Our target is a two-component response regulator from Methanoregulaceae, or possibly a single domain of that protein.

Here is the target sequence: MSSARILIVEDDDVIASLLEWRVKKLGYEVCGKAANGPDALDLVQNEEPSLVLLDIGLPGTLDGIETARRIRKISKASVVFVTGYSQGEIIDRAKTTYPDGFILKPFGDDDLRVGIELALH

And here is the 91-residue minibinder we start from: SAELEALIRRYGVEVGANWNLKGNLVVFVAAKSSRYSRDEIKRIARRIARVVAAENGVDYDDSRINVYLFDADDEFTVVVKIRSPDDPDDQ

In silico complex, binder last:
Amino acid sequence: MSSARILIVEDDDVIASLLEWRVKKLGYEVCGKAANGPDALDLVQNEEPSLVLLDIGLPGTLDGIETARRIRKISKASVVFVTGYSQGEIIDRAKTTYPDGFILKPFGDDDLRVGIELALH
Amino acid sequence: SAELEALIRRYGVEVGANWNLKGNLVVFVAAKSSRYSRDEIKRIARRIARVVAAENGVDYDDSRINVYLFDADDEFTVVVKIRSPDDPDDQ
Repeated sequence: MSSARILIVEDDDVIASLLEWRVKKLGYEVCGKAANGPDALDLVQNEEPSLVLLDIGLPGTLDGIETARRIRKISKASVVFVTGYSQGEIIDRAKTTYPDGFILKPFGDDDLRVGIELALH
Repeated sequence: SAELEALIRRYGVEVGANWNLKGNLVVFVAAKSSRYSRDEIKRIARRIARVVAAENGVDYDDSRINVYLFDADDEFTVVVKIRSPDDPDDQ
């Protein structure tokens, strides 16, 4: 048995580091971290993750929602959004990418466990 | 190390560390929020971070650290970010 390989896409370096630690505690491998959409797409191609934890609010010309659309074109990886948004327009836009789940900030270990497990199965 | 293991056992905390994309050493210390106040767990985390940094060959003064506290699921998690000399400022 090998653990699922998870890519973390988050521009806040403290949040990204915390996610990595918690994901590893749950028994998953972190195959990479990216702080923007373009780097995330490169890592999806090169590392072939099983699941991408993706912040909706990425900086730059590719926000998280557009990044998710592009990941769908090049990979079968599950996509789970990590977001501080709980309602309305942002969530409706994110749904158009047919994500495998949402995890709201702030999150604990149980939120991550359930979100990742549901998305992988 | 024996010193780190002794601190973990003494305080009953969970400890981890990783290197972030900017080359900073990041130390995590977690405990039930019923066991320690916010100030107590931050103090414990700073002490543990000194040991973890030493084990990784990292020396620093207080101007190069940032301390963050996260409170979720009845647990405090303190993140001690030790900035690399090449990372001039977090903010």

The site centers on a target helix that presents a nonpolar patch of V14, I15, L18 and W21, along with D13, S17, E20, R22 and K25. Nearby lie loop residues K33 to A35 and P106 to G108, followed by the acidic run D109, D110 and D111. The binder meets this surface with its strands and their connecting loops.

Every structure and outcome you will see is a computational prediction, and nothing has been measured. Each candidate edits the best binder so far, which we call the reference, and is compared with it.

## Candidate 1: N18F

We begin on the binder's first strand, where N18 hydrogen-bonds to the backbone of target S17, and substitute phenylalanine. This is predicted to diminish binding. The new ring rests against target W21, but the hydrogen bond is gone, and binder E14 stops packing against target K25. The aromatic contact apparently does not repay those losses, and we keep the starting design.

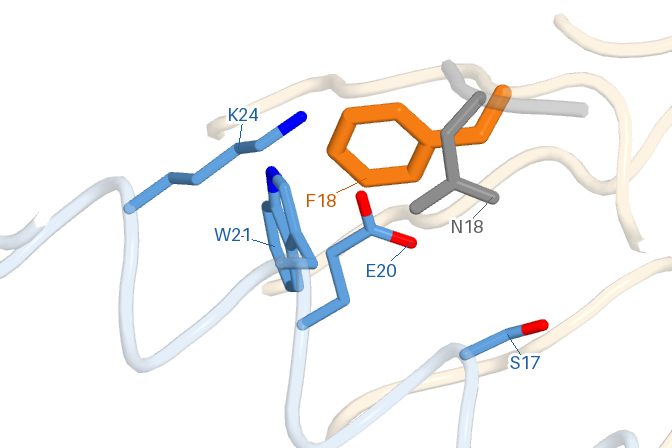
N18F near target S17, E20, W21 and K24, with the old side chain in gray, the new one in orange and target residues in blue. Dashes in these pictures mark polar contacts in a single prediction; the discussion ignores those that don't recur across predictions.

## Candidate 2: I65V

I65, on the third strand, has no lasting contact with the target, and valine shortens it by one carbon. The edit is predicted to boost binding, so it enters the reference. V65 does not engage the target either. Elsewhere, though, binder N18 now packs against target E20, and the backbone of binder W19 hydrogen-bonds to target K33. The effect may be indirect, through a small shift in how the strands sit.

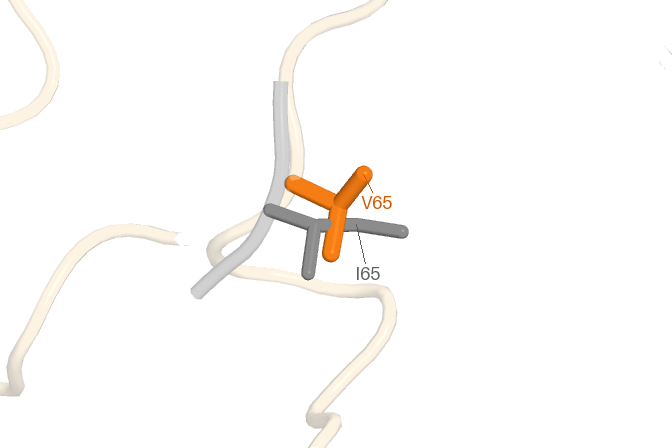
I65V, with no target residue close enough to be drawn.

## Candidate 3: K22R

Loop residue K22 formed a salt bridge with target D13 in the starting model, but has no consistent partner in the current reference. With arginine here, predicted binding is essentially unchanged, and the lysine stays. R22 finds no steady partner either, which probably explains the indifference. Binder A72 gains contact with target F107, while binder N18 loses its contact with target E20.

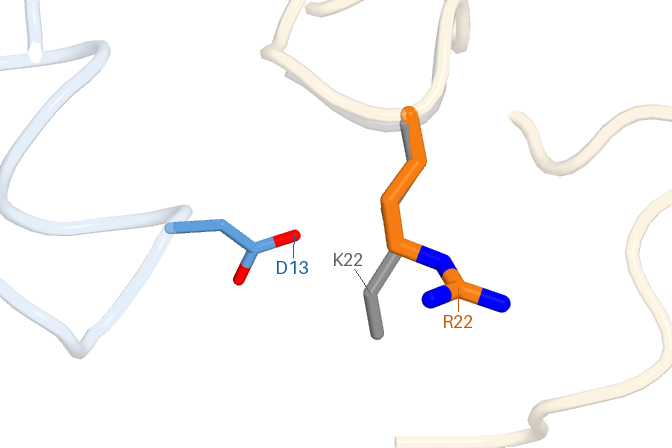
K22R shown with target D13.

## Candidate 4: K81R

Now we try the same swap on the fourth strand, where K81 has a salt bridge to target D13. Binding is predicted to hold level. Arginine preserves the bridge and adds packing against target D13 and V14. The positive charge seems to be what counts, and either residue supplies it. The reference keeps K81.

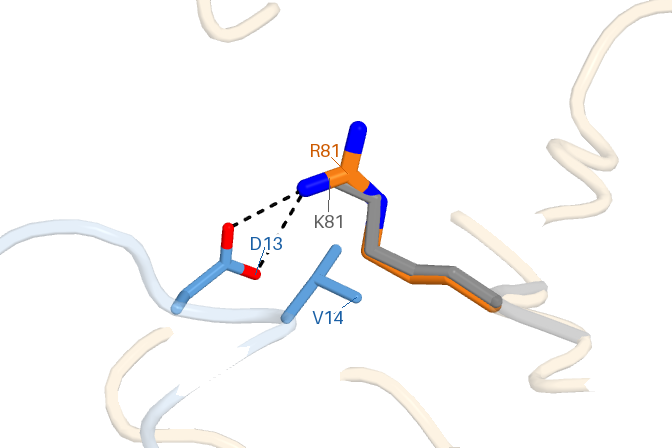
K81R beside target D13 and V14.

## Candidate 5: F28Y

F28, on the second strand, lies against target S17, L18 and W21. Tyrosine adds a single hydroxyl to its ring. That addition is predicted to diminish binding sharply, and we drop it. Y28 hydrogen-bonds to the backbone of target S17 and still touches S17 and W21, but no longer L18. On the first strand, binder N18 loses its hold on target S17 and E20, and binder W19 its bond to target K33. Accommodating the hydroxyl probably unsettles the neighboring strand, so a new hydrogen bond can cost more than it brings.

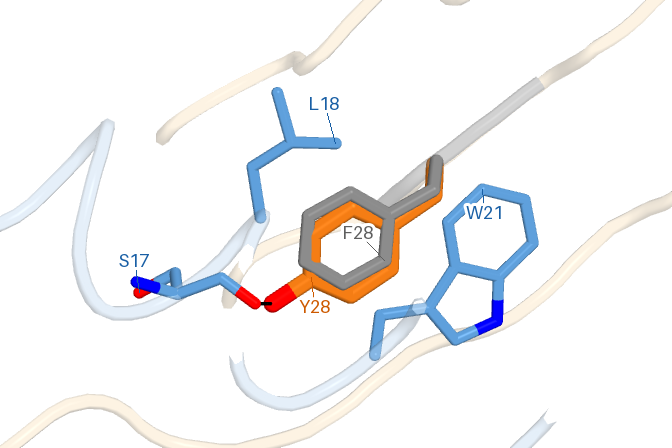
F28Y with target S17, L18 and W21.

## Candidate 6: F28L and D73N

Here leucine replaces that same ring, and asparagine replaces loop residue D73, which hydrogen-bonds to the backbone of target D110 while sitting near the negative charges of D110 and D111. Together the edits are predicted to diminish binding greatly, and neither is kept. The model cannot place the binder reliably, so we have no new contacts to read. Leucine may fill the ring's space poorly, but we cannot separate its effect from asparagine's.

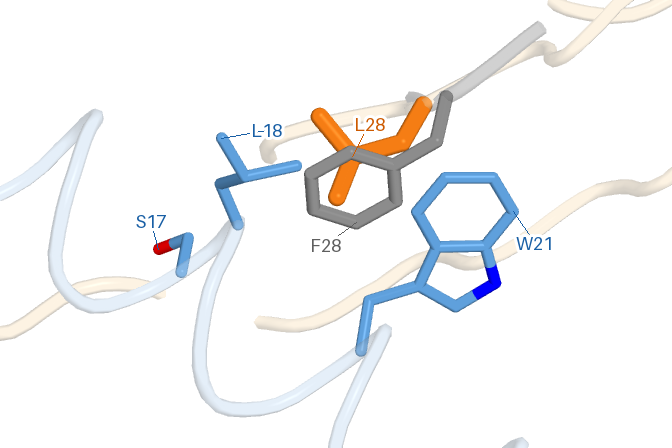
The F28L edit among target S17, L18 and W21.

## Candidate 7: G16E

G16, on the first strand, only grazes target W21. Glutamate gives this position a charged side chain. The prediction is for greatly diminished binding, with no trustworthy arrangement of the complex. Glycine has no side chain, so it may be leaving room that the tryptophan needs, though this candidate alone cannot distinguish size from charge. We keep G16.

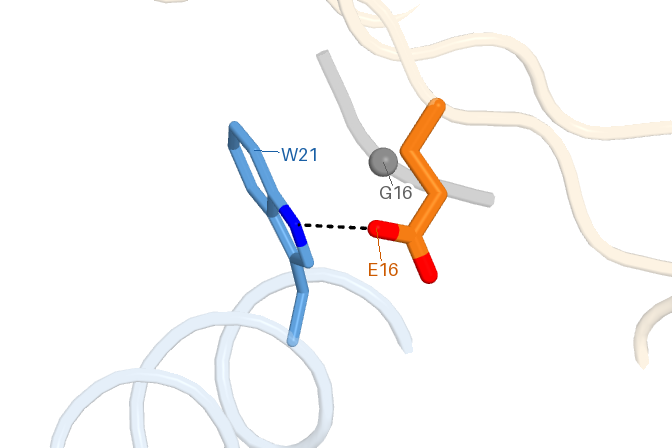
G16E next to target W21.

## Candidate 8: G16L

At the same glycine, just brushing target W21, we now try nonpolar leucine. This too is predicted to diminish binding severely, and the binder's placement is again uncertain. Since an uncharged side chain also fares badly, crowding looks the likelier explanation, although the fold itself might depend on glycine. The reference stands.

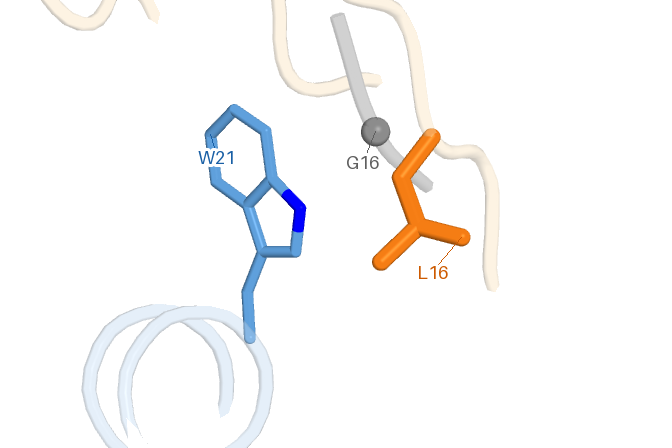
G16L next to target W21.

## Candidate 9: D73E

We return to D73, with its hydrogen bond to the backbone of target D110, and lengthen it to glutamate. The model predicts a boost in binding, and this becomes the reference. E73 packs against target G108 and D110 and hydrogen-bonds to the backbone of both D110 and D111. Binder E75 also picks up a salt bridge to target R22. Why would an acid suit an acidic stretch? Backbone NH groups can donate hydrogen bonds to a carboxylate, and the longer side chain may reach them better, even with like charges still close by.

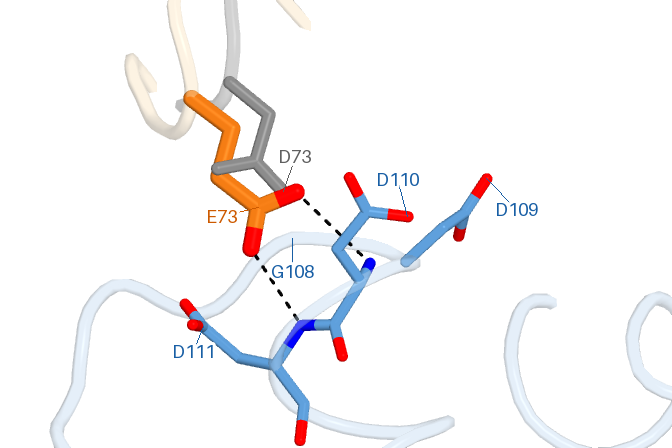
D73E alongside target G108, D109, D110 and D111.

## Candidate 10: W19R and A72V

W19, on the first strand, makes only glancing contact with target E20 and K33, while A72, on the third, packs against target P106 and F107. They become arginine and valine. The pair is predicted to boost binding, and both edits join the reference. R19 hydrogen-bonds to target K33 through its backbone, a bond we have also seen with tryptophan, and V72 keeps alanine's partners. Valine may fill that nonpolar spot more fully, and arginine may suit a partly exposed position, but neither can be credited alone.

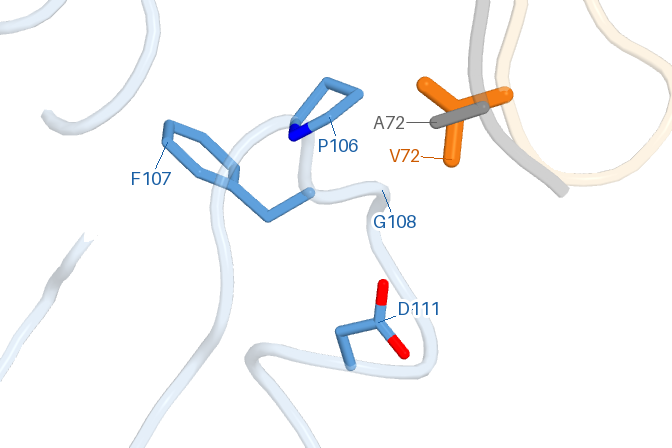
The A72V edit with target P106, F107, G108 and D111.

## Candidate 11: F28M

Next, flexible methionine replaces F28 in its seat against target S17, L18 and W21. Predicted binding barely moves, so phenylalanine remains. M28 touches S17 and W21 but not L18. Binder N18 gains a hydrogen bond to target S17 and packing against E20, binder L21 reaches target A34, and binder E14 loses packing against target K25. An adaptable nonpolar chain seems able to stand in for the ring. Notice that tyrosine also lost L18, so that loss alone is unlikely to explain its result.

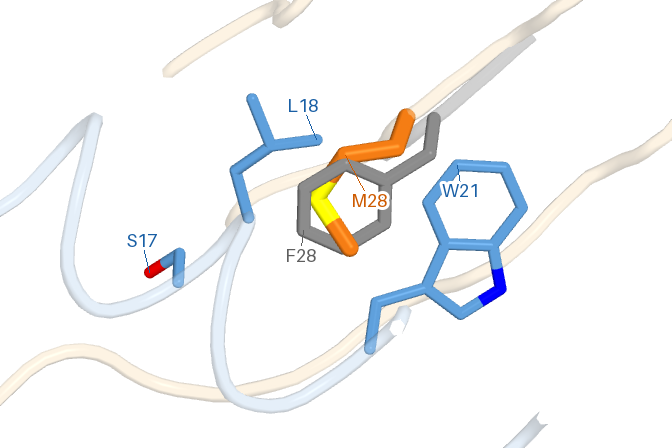
F28M with target S17, L18 and W21.

## Candidate 12: E14F and F28Y

First-strand E14 packs against target W21 and K25 and forms a salt bridge with K25. It becomes phenylalanine, while F28, over target S17, L18 and W21, becomes tyrosine. A steep drop in binding is predicted, and we discard both edits. No dependable model of the complex emerges. F28Y was very costly alone in an earlier reference, so it could account for this. Phenylalanine cannot form the salt bridge, but its own share is unknown.

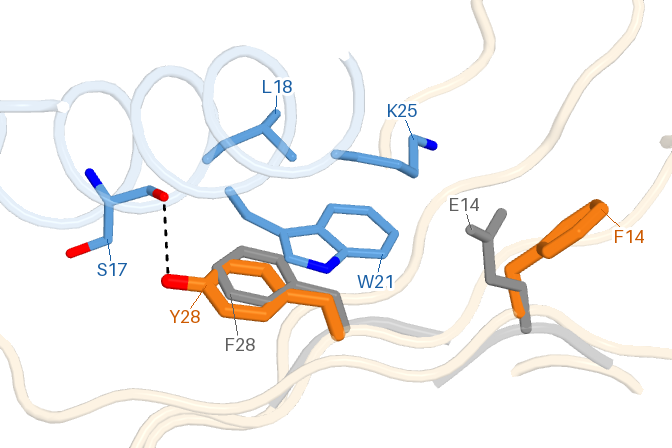
F28Y and E14F with target S17, L18, W21 and K25.

## Candidate 13: E75H

E75, on the fourth strand, sits near the like charge of target D109. Histidine removes that negative charge. The edit is predicted to leave binding much as it was, and is not adopted. H75 makes no persistent contact, while binder E73 adds a hydrogen bond to the backbone of target D109. Perhaps the repulsion is weak, or losing the occasional bridge to target R22 offsets the relief.

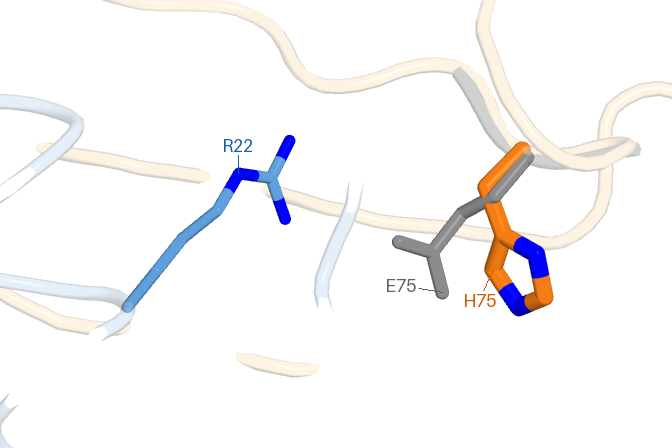
E75H near target R22.

## Candidate 14: E14R

This time E14 changes alone, with arginine reversing the charge that pairs with target K25 beside W21. Binding is predicted to diminish greatly. The salt bridge and the packing both disappear, leaving R14 close to the positive K25. Binder E73 is no longer near the charge of target D110, but any relief is outweighed. Turning attraction into repulsion is the likely cause, and E14 stays.

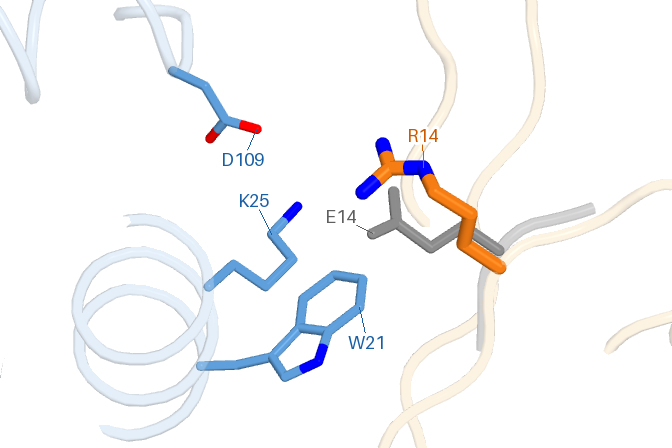
E14R with target W21, K25 and D109.

## Candidate 15: Y68F and E73M

Third-strand Y68, which rests on target V14, becomes phenylalanine. E73, which packs against target G108 and D110 and bonds to the backbone of D110 and D111, becomes methionine. The combination is predicted to diminish binding, so we set it aside. F68 still touches V14, whereas M73 has no stable contact. That points toward the lost hydrogen bonds, though we cannot rule out a cost from removing the tyrosine hydroxyl.

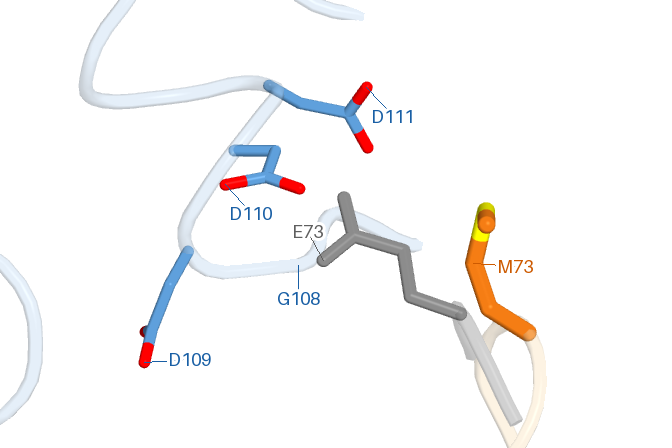
The E73M edit beside target G108, D109, D110 and D111.

## Candidate 16: E73D

Now we shorten E73, still bonded to the backbone of target D110 and D111, back to aspartate. Little change in binding is predicted, and the reference retains glutamate. D73 gives up the packing and hydrogen bonds but remains near both target charges. The contacts do not explain this tie. The binder has acquired W19R and A72V since glutamate was adopted, so its advantage may depend on context, and we should be cautious about crediting those bonds.

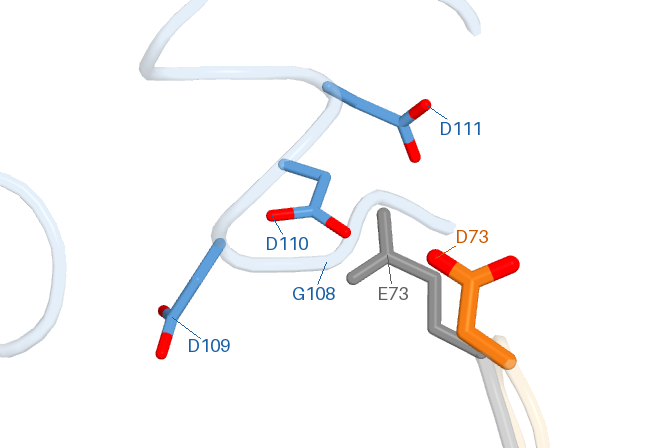
E73D alongside target G108, D109, D110 and D111.

## Candidate 17: G16K

Lysine brings a long, positive side chain to G16, which lightly touches target W21. This is predicted to diminish binding drastically, and the model settles on no reliable placement. Acidic, nonpolar and basic replacements have now all fared alike, suggesting that the trouble is their bulk or the loss of glycine's backbone freedom. We keep the glycine.

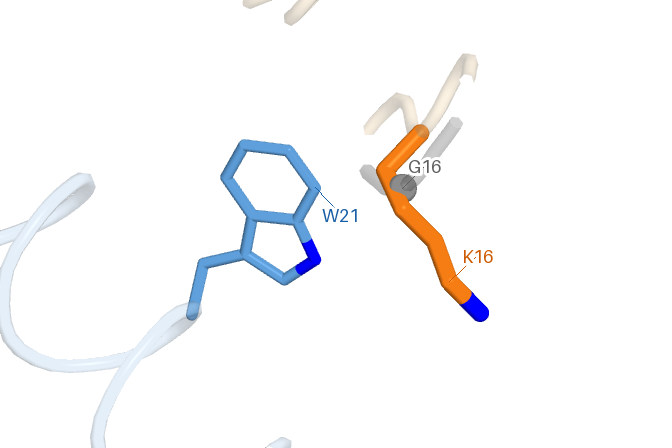
G16K next to target W21.

## Candidate 18: N20D

First-strand N20 hydrogen-bonds to target D13, and aspartate has nearly the same shape with a negative charge. Predicted binding comes out about even, so N20 stays. The hydrogen bond gives way to neighboring like charges, while binder L21 gains contact with target A34. That gain may compensate, or the original bond may contribute little.

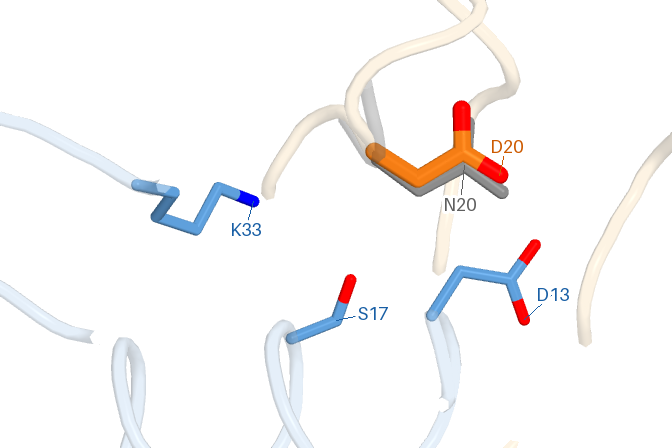
N20D with target D13, S17 and K33.

## The resulting design and what the target favors

The best design overall is candidate 10, carrying W19R, I65V, A72V and D73E. It is predicted to bind far better than the starting design, and its modelled interface is confident.

Its sequence is: SAELEALIRRYGVEVGANRNLKGNLVVFVAAKSSRYSRDEIKRIARRIARVVAAENGVDYDDSRVNVYLFDVEDEFTVVVKIRSPDDPDDQ

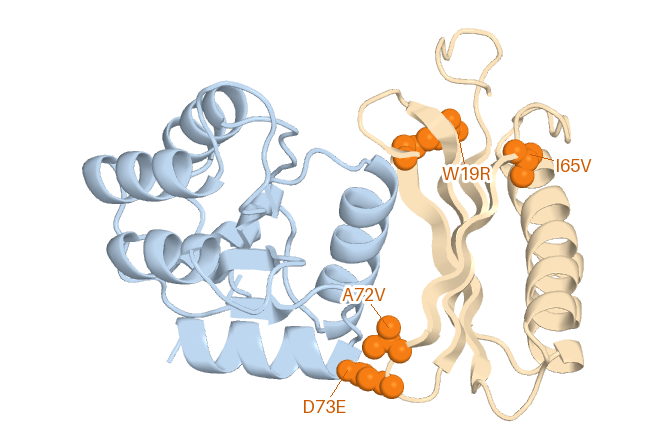
The final complex, with the target in pale blue, the binder in pale orange and side chains that differ from the start as orange spheres.

So what do the predictions favor? First, nonpolar cover for the target helix. Binder F28 lies on target S17, L18 and W21, with methionine an acceptable substitute. Binder F70 covers target V14, I15 and L18, joined at V14 by binder Y68 and V79, although F70 and V79 were never varied.

Around that patch, the predictions favor an acid at binder position 14 facing target K25, lysine or arginine at 81 facing target D13, and asparagine over phenylalanine at 18, by the backbone of target S17. Toward the target's P106 to D111 stretch, they support valine at binder position 72, tested only together with arginine at 19, and an acid at 73, where glutamate makes more contacts but does not always outperform aspartate. Valine at 65 appears to help from outside the interface, while positions 20, 22 and 75 tolerate the swaps tried.

Above all, the predictions advise against a hydroxyl on the ring at binder position 28, a positive charge at 14, and any sizable side chain at 16, where glycine sits beside the target's W21.